Notes on a nanobody against an XRE family transcriptional regulator

The target is an XRE family transcriptional regulator from Actinomycetes, and the chain used here may be only one domain of it. Proteins of this family typically bind DNA through a helix-turn-helix fold.
Target sequence: MTPEQISATRRLVGLTADQLGEKLSINPRTIRGWESGKYSPGPSALEALLDVRATHDVDFESCLEVAKGGDSVSFPEGDGDRPNGWWLAIAARVIDRYPSATFHWV

The site lies on helices and includes E47, L50, D51, A54, T55, D57, V58, E61, S62, E65, K68 and G69. It is rich in acidic residues, with small and greasy ones (L50, A54, V58) set among them. The binder is a nanobody of 116 residues, numbered straight along its chain rather than by an antibody scheme.
Starting binder sequence: EVQLVESGGGQVETGGSLRLSCQASGSGSRIRARAWFRQRPGKEREFVATIFLSSGSPTYGSSVKGRFTISRDNAKSTVYLQMNSLKPEDTAVYYCYAVMIDEASWGQGTQVTVSS

In silico complex, binder last:
């Protein structure tokens, strides 16, 4: 993955560099170094990033099915594993498919 | 192009157990995660369980947690859903779902019917 692809992936799942670092147990400076091109992620770090993206894809599909049925999509309050930005990124992806979709926090 | 084939569905009494299987063929090595969704009569598809193929870490929907177990056999490109303590509300078509970086695939579904 290029630095730009790493940055785009992180932004697509709605995480800051600090939040992604916490989720991967990696120093945020290292995350920023990947995105600037100063460092390259090793194979295990790259696999972990791709698994974060896959997790977001499963959450997205689950929310998309609710929106497809016309129901308001419920988001749990964000935490360290899935902060509010994660859910807002889900909302953006859902709206791209169903522009009239609505959401509520529980 | 990934193709997913579910099996193991059928009819069972309340309290019973079933084991579903989903075999992937085609580009199976690019699959990041496998999941089960289900569609109950008159409802939309809903999340049941996910497993990441590299780590084997599972996640479950709240209505099935403690009763269902997702597992994998990477050598056979197969994931399983062990369903225990089945209830009539578990009656649904169960779909296998595979996530890759740039695409996702669905199986054709397998019917599970839990009689009271």
């Amino acid at each position: 993955m290029t630095p730009e692809q790493i940055s785009a992936t992180r932004r697509l799942v709605g995480l800051t560099a600090d939040q992604l670092g916490e989720k991967l147990s990696i120093n945020p400076r290292t995350i920023r170094g990947w995105e600037s091109g100063k460092y390259s992620p090793g194979p295990s770090a790259l696999e972990a990033l791709l698994d974060v993206r896959a997790t977001h894809d499963v959450d997205f599909e689950s929310c998309l099915e609710v929106a497809k049925g016309g129901d308001s999509v419920s988001f749990p309050e964000g935490d360290g594993d899935r902060p509010n930005g994660w859910w807002l990124a889900i909302a953006a992806r859902v709206i791209d498919r169903y522009p009239s979709a609505t959401f509520h926090w529980v | 192009e990934v193709q997913l084939v579910e099996s193991g569905g059928g009819q069972v009494e309340t309290g019973g157990s079933l084991r579903l299987s989903c075999q992937a063929s085609g580009s199976g090595s690019r699959i990041r995660a496998r999941a089960w969704f289900r569609q109950r009569p008159g409802k939309e598809r809903e999340f049941v369980a996910t497993i990441f193929l590299s780590s084997g870490s599972p996640t479950y929907g709240s209505s099935v947690k403690g009763r269902f177990t997702i597992s994998r056999d990477n050598a056979k490109s197969t994931v399983y859903l062990q369903m225990n303590s089945l209830k009539p509300e578990d009656t649904a078509v169960y779909y296998c779902y595979a996530v890759m970086i740039d695409e996702a695939s669905w199986g054709q579904g397998t019917q599970v019917t839990v009689s009271s």

In the starting model, binder R32 in CDR1 formed salt bridges with target E47 and D51, hydrogen-bonded to the backbone of E47, and lay along L50 and A54. In CDR2, T50 met V58, F52 covered A54 and T55, and S54 hydrogen-bonded to D51. In CDR3, Y97 rested on E61, V99 on A54 and D57, and I101 on L50. Framework residues F37, E44, R45, F47 and W106 filled out the edge near V58, E61, S62, E65 and G69. All structures and outcomes in these notes were computed, each verdict on binding being a prediction drawn from a modelled interface, and none was measured.

Step 1 was R32->W in CDR1. It replaced the arginine that paired with target E47 and D51 and lay along L50 and A54. In this binder, R32->W was predicted to reduce binding, and the starting design remained the current lead. The model did not place the variant reliably, so its new contacts could not be read. A likely reason is that tryptophan, though large, has no positive charge to offer two acidic residues.

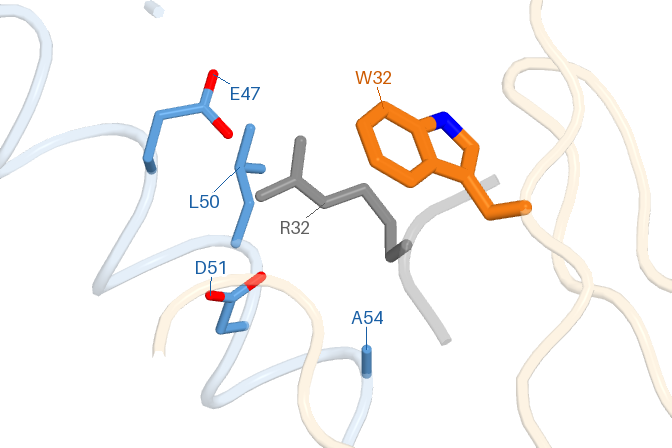
Close-up of R32->W laid onto the earlier design's pose, with the old side chain gray, the new one orange, and target E47, L50, D51 and A54 blue. These views use one predicted model apiece and draw its polar contacts as dashes; the text counts only contacts that most of the models share.

Step 2 was F52->L in CDR2, where the phenylalanine had covered target A54 and T55. The F52->L mutation was predicted to boost affinity for the target by a large margin, and it became the current lead. The leucine itself made only slight contact with D51 and T55. Elsewhere, binder R45 gained a salt bridge with E65, and F47 reached S62. The gain therefore did not come from more contact at position 52; the smaller side chain may simply have let the framework edge sit better.

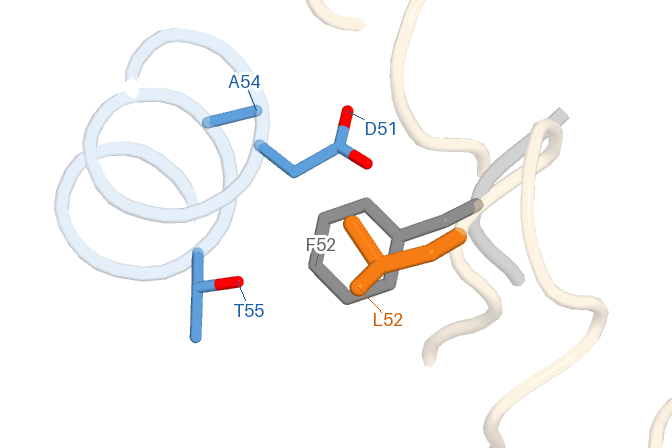
Close-up of F52->L, with target D51, A54 and T55 drawn.

Step 3 was T50->S, also in CDR2, at a threonine resting against target V58. In the T50->S variant, recognition of the target was predicted to be improved over the current lead, and the edit was carried forward. The serine touched V58 only lightly, less than the threonine had. The listed contacts do not explain the improvement.

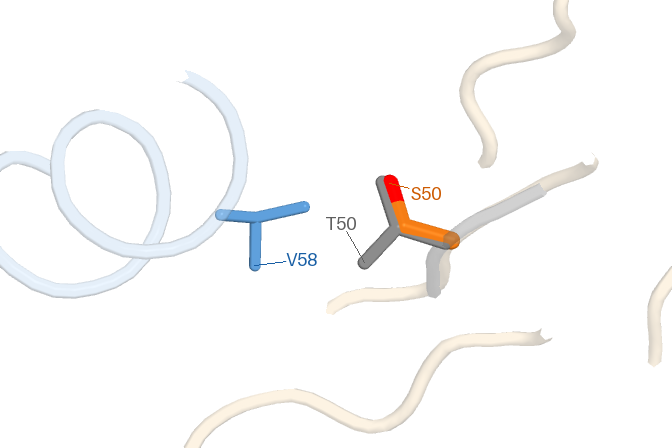
Close-up of T50->S, with target V58 drawn.

Step 4 was V99->Y in CDR3. The valine sat against target A54 and D57. Introducing V99->Y into the binder was predicted to lower its affinity for the target severely, so the lead stayed as it was. The tyrosine kept both neighbors and even added a hydrogen bond to D57. That bond evidently did not pay for the change, and the extra bulk may have fitted poorly against the small A54.

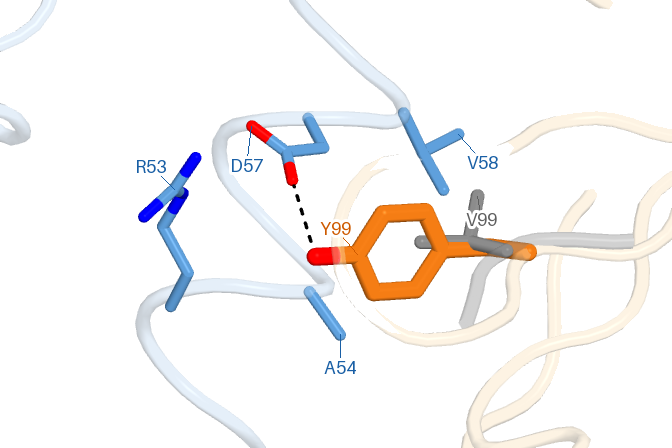
Close-up of V99->Y, with target R53, A54, D57 and V58 drawn.

Step 5 joined A33->G in CDR1 with V99->S in CDR3. A33 had grazed target A54 and V58, while V99 again lay on A54 and D57. The affinity of the A33->G, V99->S variant for the target was predicted to have decreased greatly, and the lead was kept. S99 held its two neighbors and hydrogen-bonded to D57, and G33 still grazed A54. However, binder R32 lost its hydrogen bond and salt bridges to E47 and D51, which probably accounts for much of the drop. The two edits cannot be told apart here.

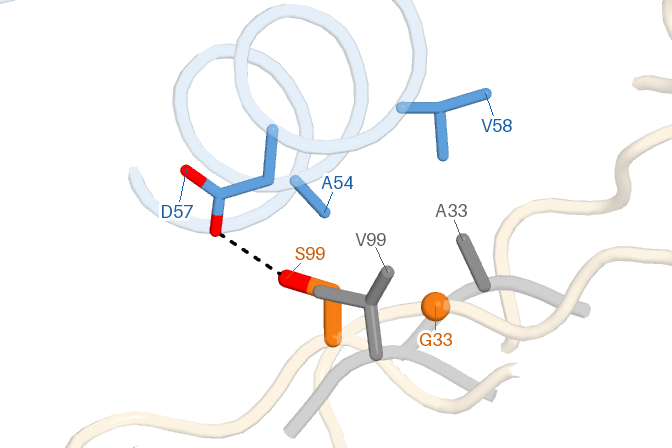
Close-up of V99->S and A33->G, with target A54, D57 and V58 drawn.

Step 6 was T59->E, toward the end of CDR2, where the threonine made only a light contact with target R82. Engineered into the current lead, the T59->E mutation was predicted to preserve binding to the target, with about the same result, and it was not carried forward. The glutamate formed a salt bridge with R82 but also came near target D59 and D81, which carry the same charge as it does. Attraction and repulsion may have roughly canceled.

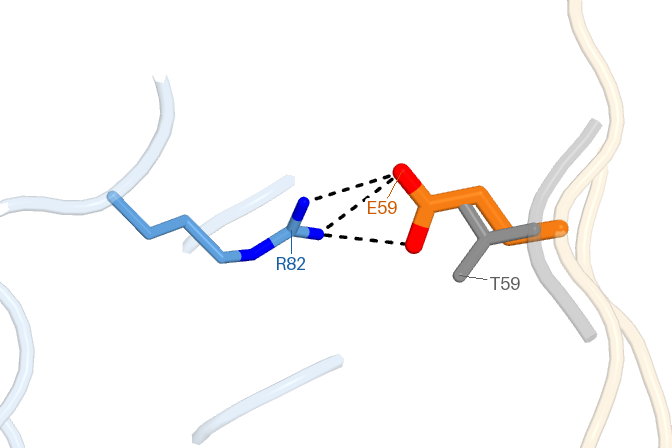
Close-up of T59->E, with target R82 drawn.

Step 7 was S54->D in CDR2, at the serine that hydrogen-bonded to target D51. In this binder, S54->D was predicted to reduce binding, and the lead did not change. The new aspartate faced D51 with like charge in place of the hydrogen bond. Binder R30 gained a salt bridge with E47, but R45 lost its own with E65, and F47 no longer reached S62. Repulsion between the two acids is the simplest explanation.

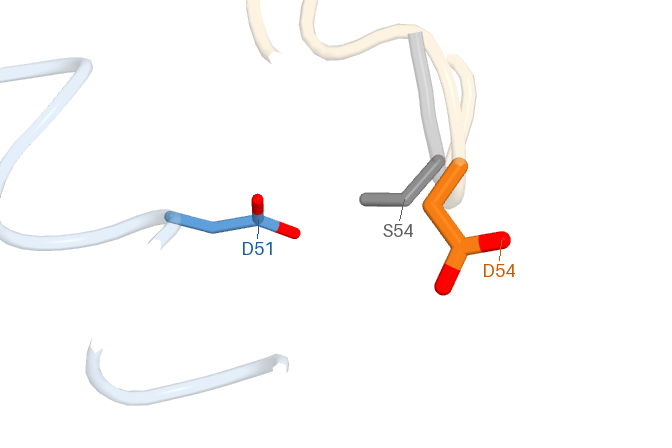
Close-up of S54->D, with target D51 drawn.

Step 8 was A33->R in CDR1, at the alanine that grazed target A54 and V58. The A33->R mutation was predicted to compromise affinity for the target badly, and it was dropped. The arginine lay across A54, T55 and V58 and hydrogen-bonded to T55, yet it also came close to the like-charged R82. More contact did not help, perhaps because a long charged side chain suits this small, largely nonpolar patch poorly.

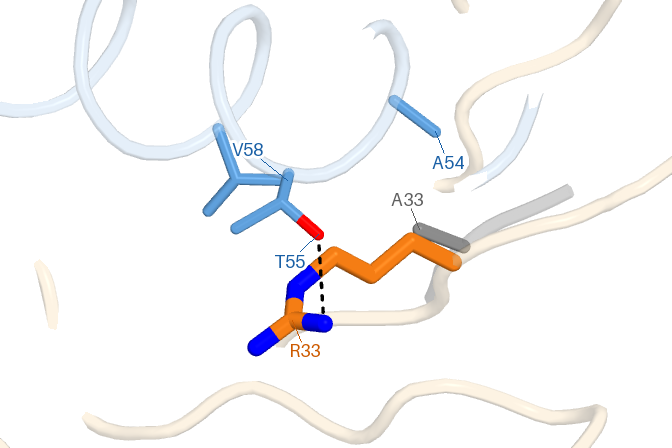
Close-up of A33->R, with target A54, T55 and V58 drawn.

Step 9 was R32->S. In the current lead R32 still bridged target E47 and D51, hydrogen-bonded to the E47 backbone and lay on L50. In the R32->S variant, recognition of the target was predicted to be far poorer than in the current lead, which stood. The serine kept no steady contact, the whole binder shifted in the model, and the R45 salt bridge with E65 and the F47 contact with S62 were gone. A short, uncharged side chain could not replace the arginine's pairing with the acids.

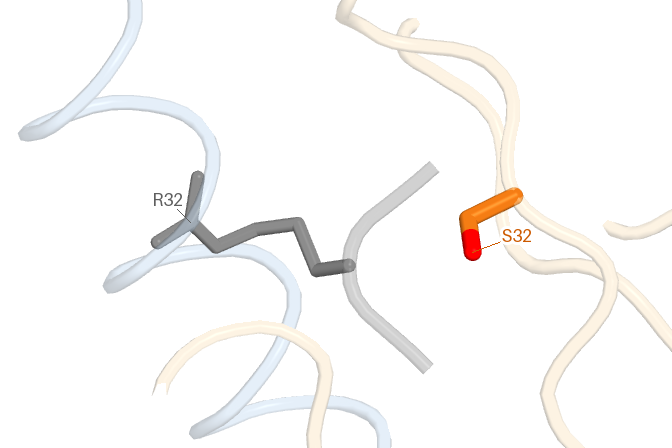
Close-up of R32->S, with the old binder laid onto the new pose and no target residue near enough to be drawn.

Step 10 joined R32->K with S54->T. R32 had the contacts just described, and S54 its hydrogen bond to target D51. Introducing R32->K and S54->T into the binder was predicted to lower its affinity for the target severely, and neither edit was kept. K32 held D51 and touched L50 and A54, but lost E47. T54 turned from D51 to E47, resting on it and hydrogen-bonding to it. The weaker grip of lysine on the acidic pair may have mattered, though the threonine could also share the blame.

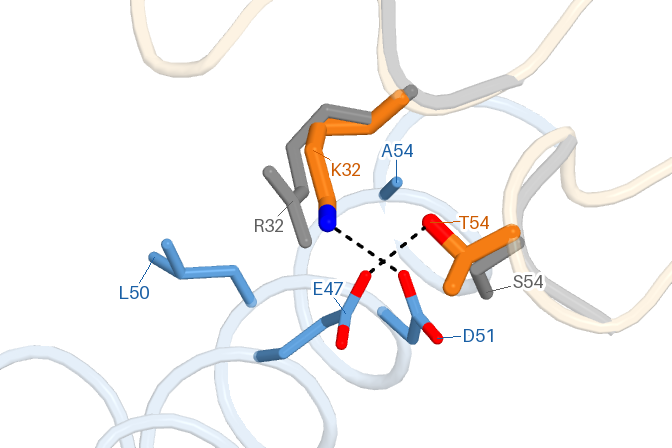
Close-up of R32->K and S54->T, with target E47, L50, D51 and A54 drawn.

Step 11 joined A33->I in CDR1 with E103->A in CDR3. A33 only grazed target A54 and V58, and E103 had no steady target contact. The affinity of the A33->I, E103->A variant for the target was predicted to have increased, and both edits were carried into the new lead. I33 rested firmly on A54, T55 and V58, while A103 remained free of the target. Binder R30 gained a salt bridge with E47, and R32 now touched A54. The added greasy contact at 33 is a plausible cause, but E103->A was never tested alone.

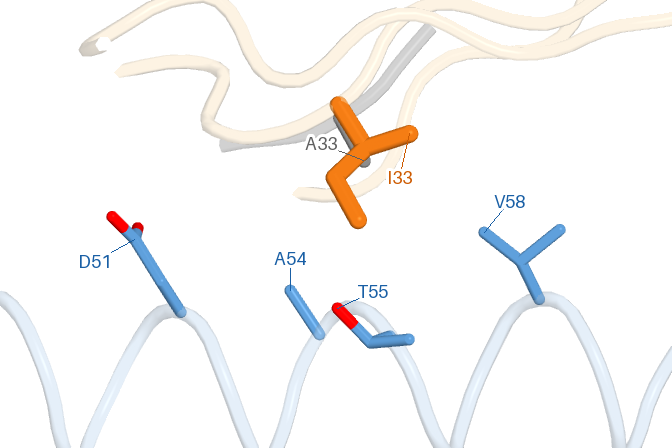
Close-up of A33->I, with target D51, A54, T55 and V58 drawn.

Step 12 was I101->L in CDR3, at the isoleucine lying against target L50. Engineered into the current lead, the I101->L mutation was predicted to preserve binding to the target, about equally well, and the lead was left unchanged. The leucine met L50 just as the isoleucine had, as might be expected of two nonpolar side chains of the same size.

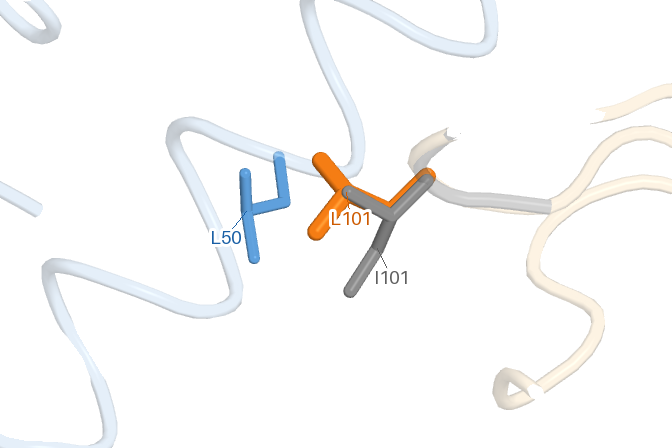
Close-up of I101->L, with target L50 drawn.

Step 13 joined R32->K with V99->F. In the current lead R32 bridged target E47 and D51 and lay on L50 and A54, while V99 sat against A54 and V58. In this binder, R32->K with V99->F was predicted to reduce binding drastically, and the lead held. K32 kept both salt bridges, and F99 spread over R53, A54 and D57. Meanwhile R30 lost E47, R45 lost its salt bridge with E65, and I33 lost T55. The bulky ring may have disturbed the fit around it, but the pair cannot be separated.

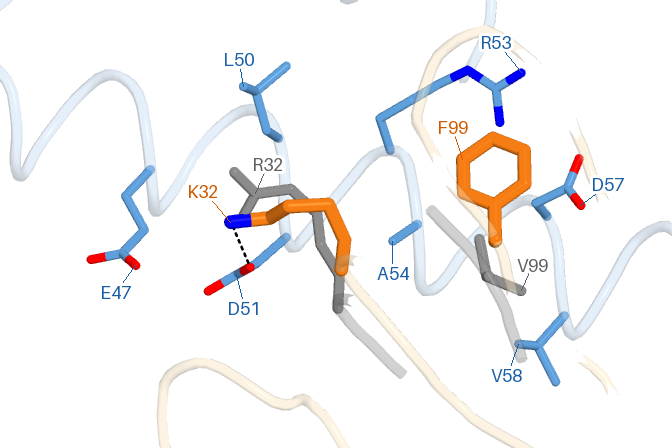
Close-up of R32->K and V99->F, with target E47, L50, D51, R53, A54, D57 and V58 drawn.

Step 14 joined V99->Y with D102->S, both in CDR3. V99 sat against target A54 and V58, and D102 had no steady target contact. The V99->Y, D102->S pair was predicted to compromise affinity for the target, and it was not adopted. Y99 touched A54, D57 and V58 and hydrogen-bonded to D57, while S102 stayed clear. Framework F37 lost S62 and F47 lost V58, so the larger side chain may again have cost contacts elsewhere.

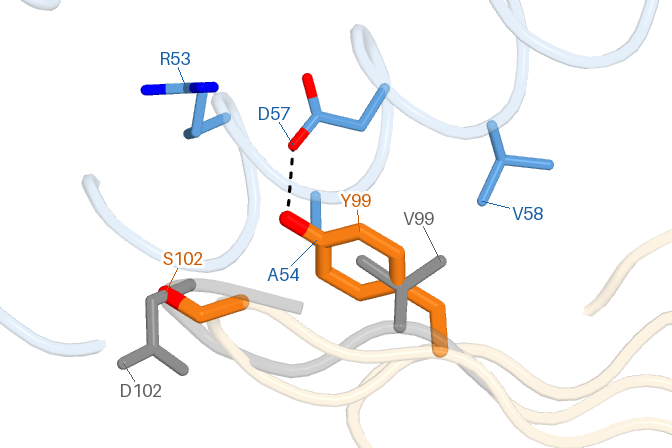
Close-up of V99->Y and D102->S, with target R53, A54, D57 and V58 drawn.

Step 15 joined R32->E with Y97->L. R32 held target E47 and D51 and lay on L50 and A54, and Y97 in CDR3 rested on E61. In the R32->E, Y97->L variant, recognition of the target was predicted to be far poorer than in the current lead, which was retained. E32 faced D51 with like charge and kept only A54 as a neighbor, whereas L97 still rested on E61. Reversing the charge beside acidic residues is the likelier fault, though Y97->L was not tested alone.

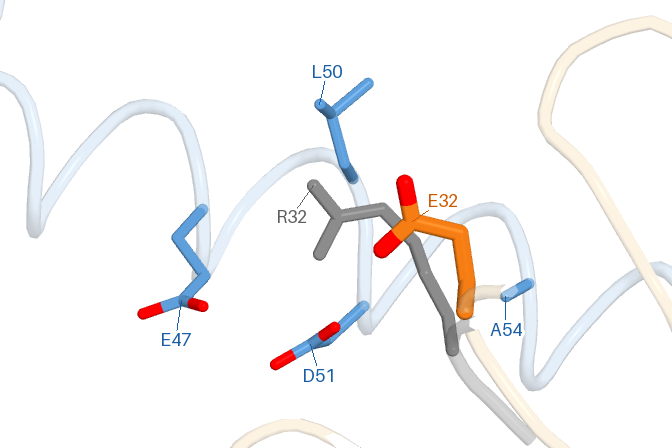
Close-up of R32->E, with target E47, L50, D51 and A54 drawn.

Step 16 joined R32->Y with S50->A. R32 had the same contacts as before, and S50 touched target V58 lightly. Introducing R32->Y and S50->A into the binder was predicted to lower its affinity for the target severely, and the lead was unchanged. Y32 kept L50 but lost both salt bridges, A50 had no steady contact, and I33 lost T55. The missing positive charge at 32 is a probable reason, with any share from S50->A unknown.

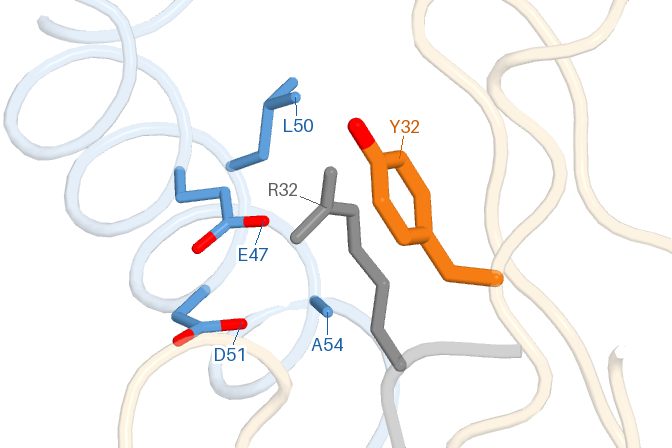
Close-up of R32->Y, with target E47, L50, D51 and A54 drawn.

The best design was therefore the one reached at step 11, carrying F52->L, T50->S, A33->I and E103->A. It was predicted to bind far better than the start, with a confidently modelled interface.
Final binder sequence: EVQLVESGGGQVETGGSLRLSCQASGSGSRIRIRAWFRQRPGKEREFVASILLSSGSPTYGSSVKGRFTISRDNAKSTVYLQMNSLKPEDTAVYYCYAVMIDAASWGQGTQVTVSS

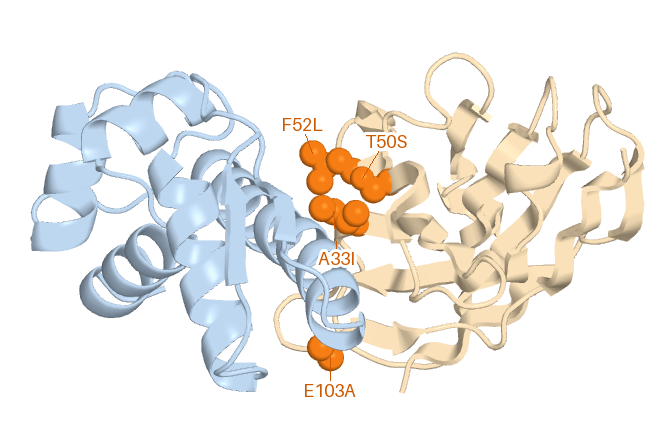
The whole final complex, with the target pale blue, the binder pale orange, and the side chains that differ from the start shown as orange spheres.

Taken together, the predictions favor a binder that sets positive charge against the acidic side of this site and modest nonpolar side chains against its small, greasy patches. Position 32 carries the most evidence: arginine there spans target E47 and D51, and every replacement fell behind. Tryptophan and serine did so alone; lysine, glutamate and tyrosine did so only alongside other edits. Position 99 favors valine, since tyrosine lost ground alone and in a pair, while phenylalanine and serine were tried only in pairs. At 33, isoleucine looks suitable against A54, T55 and V58, with the doubt left by E103->A, and arginine is best avoided. At 54, serine suits D51 and an acid does not. Position 101 needs a nonpolar side chain and accepts isoleucine or leucine. Leucine at 52 and serine at 50 were favored for reasons the contacts leave unclear, and position 59 tolerated a change. Framework F37, E44, R45, F47 and W106 also line the interface but were never varied, so their importance remains open. The broader caution is that an added hydrogen bond or a larger contact did not by itself predict a better design here.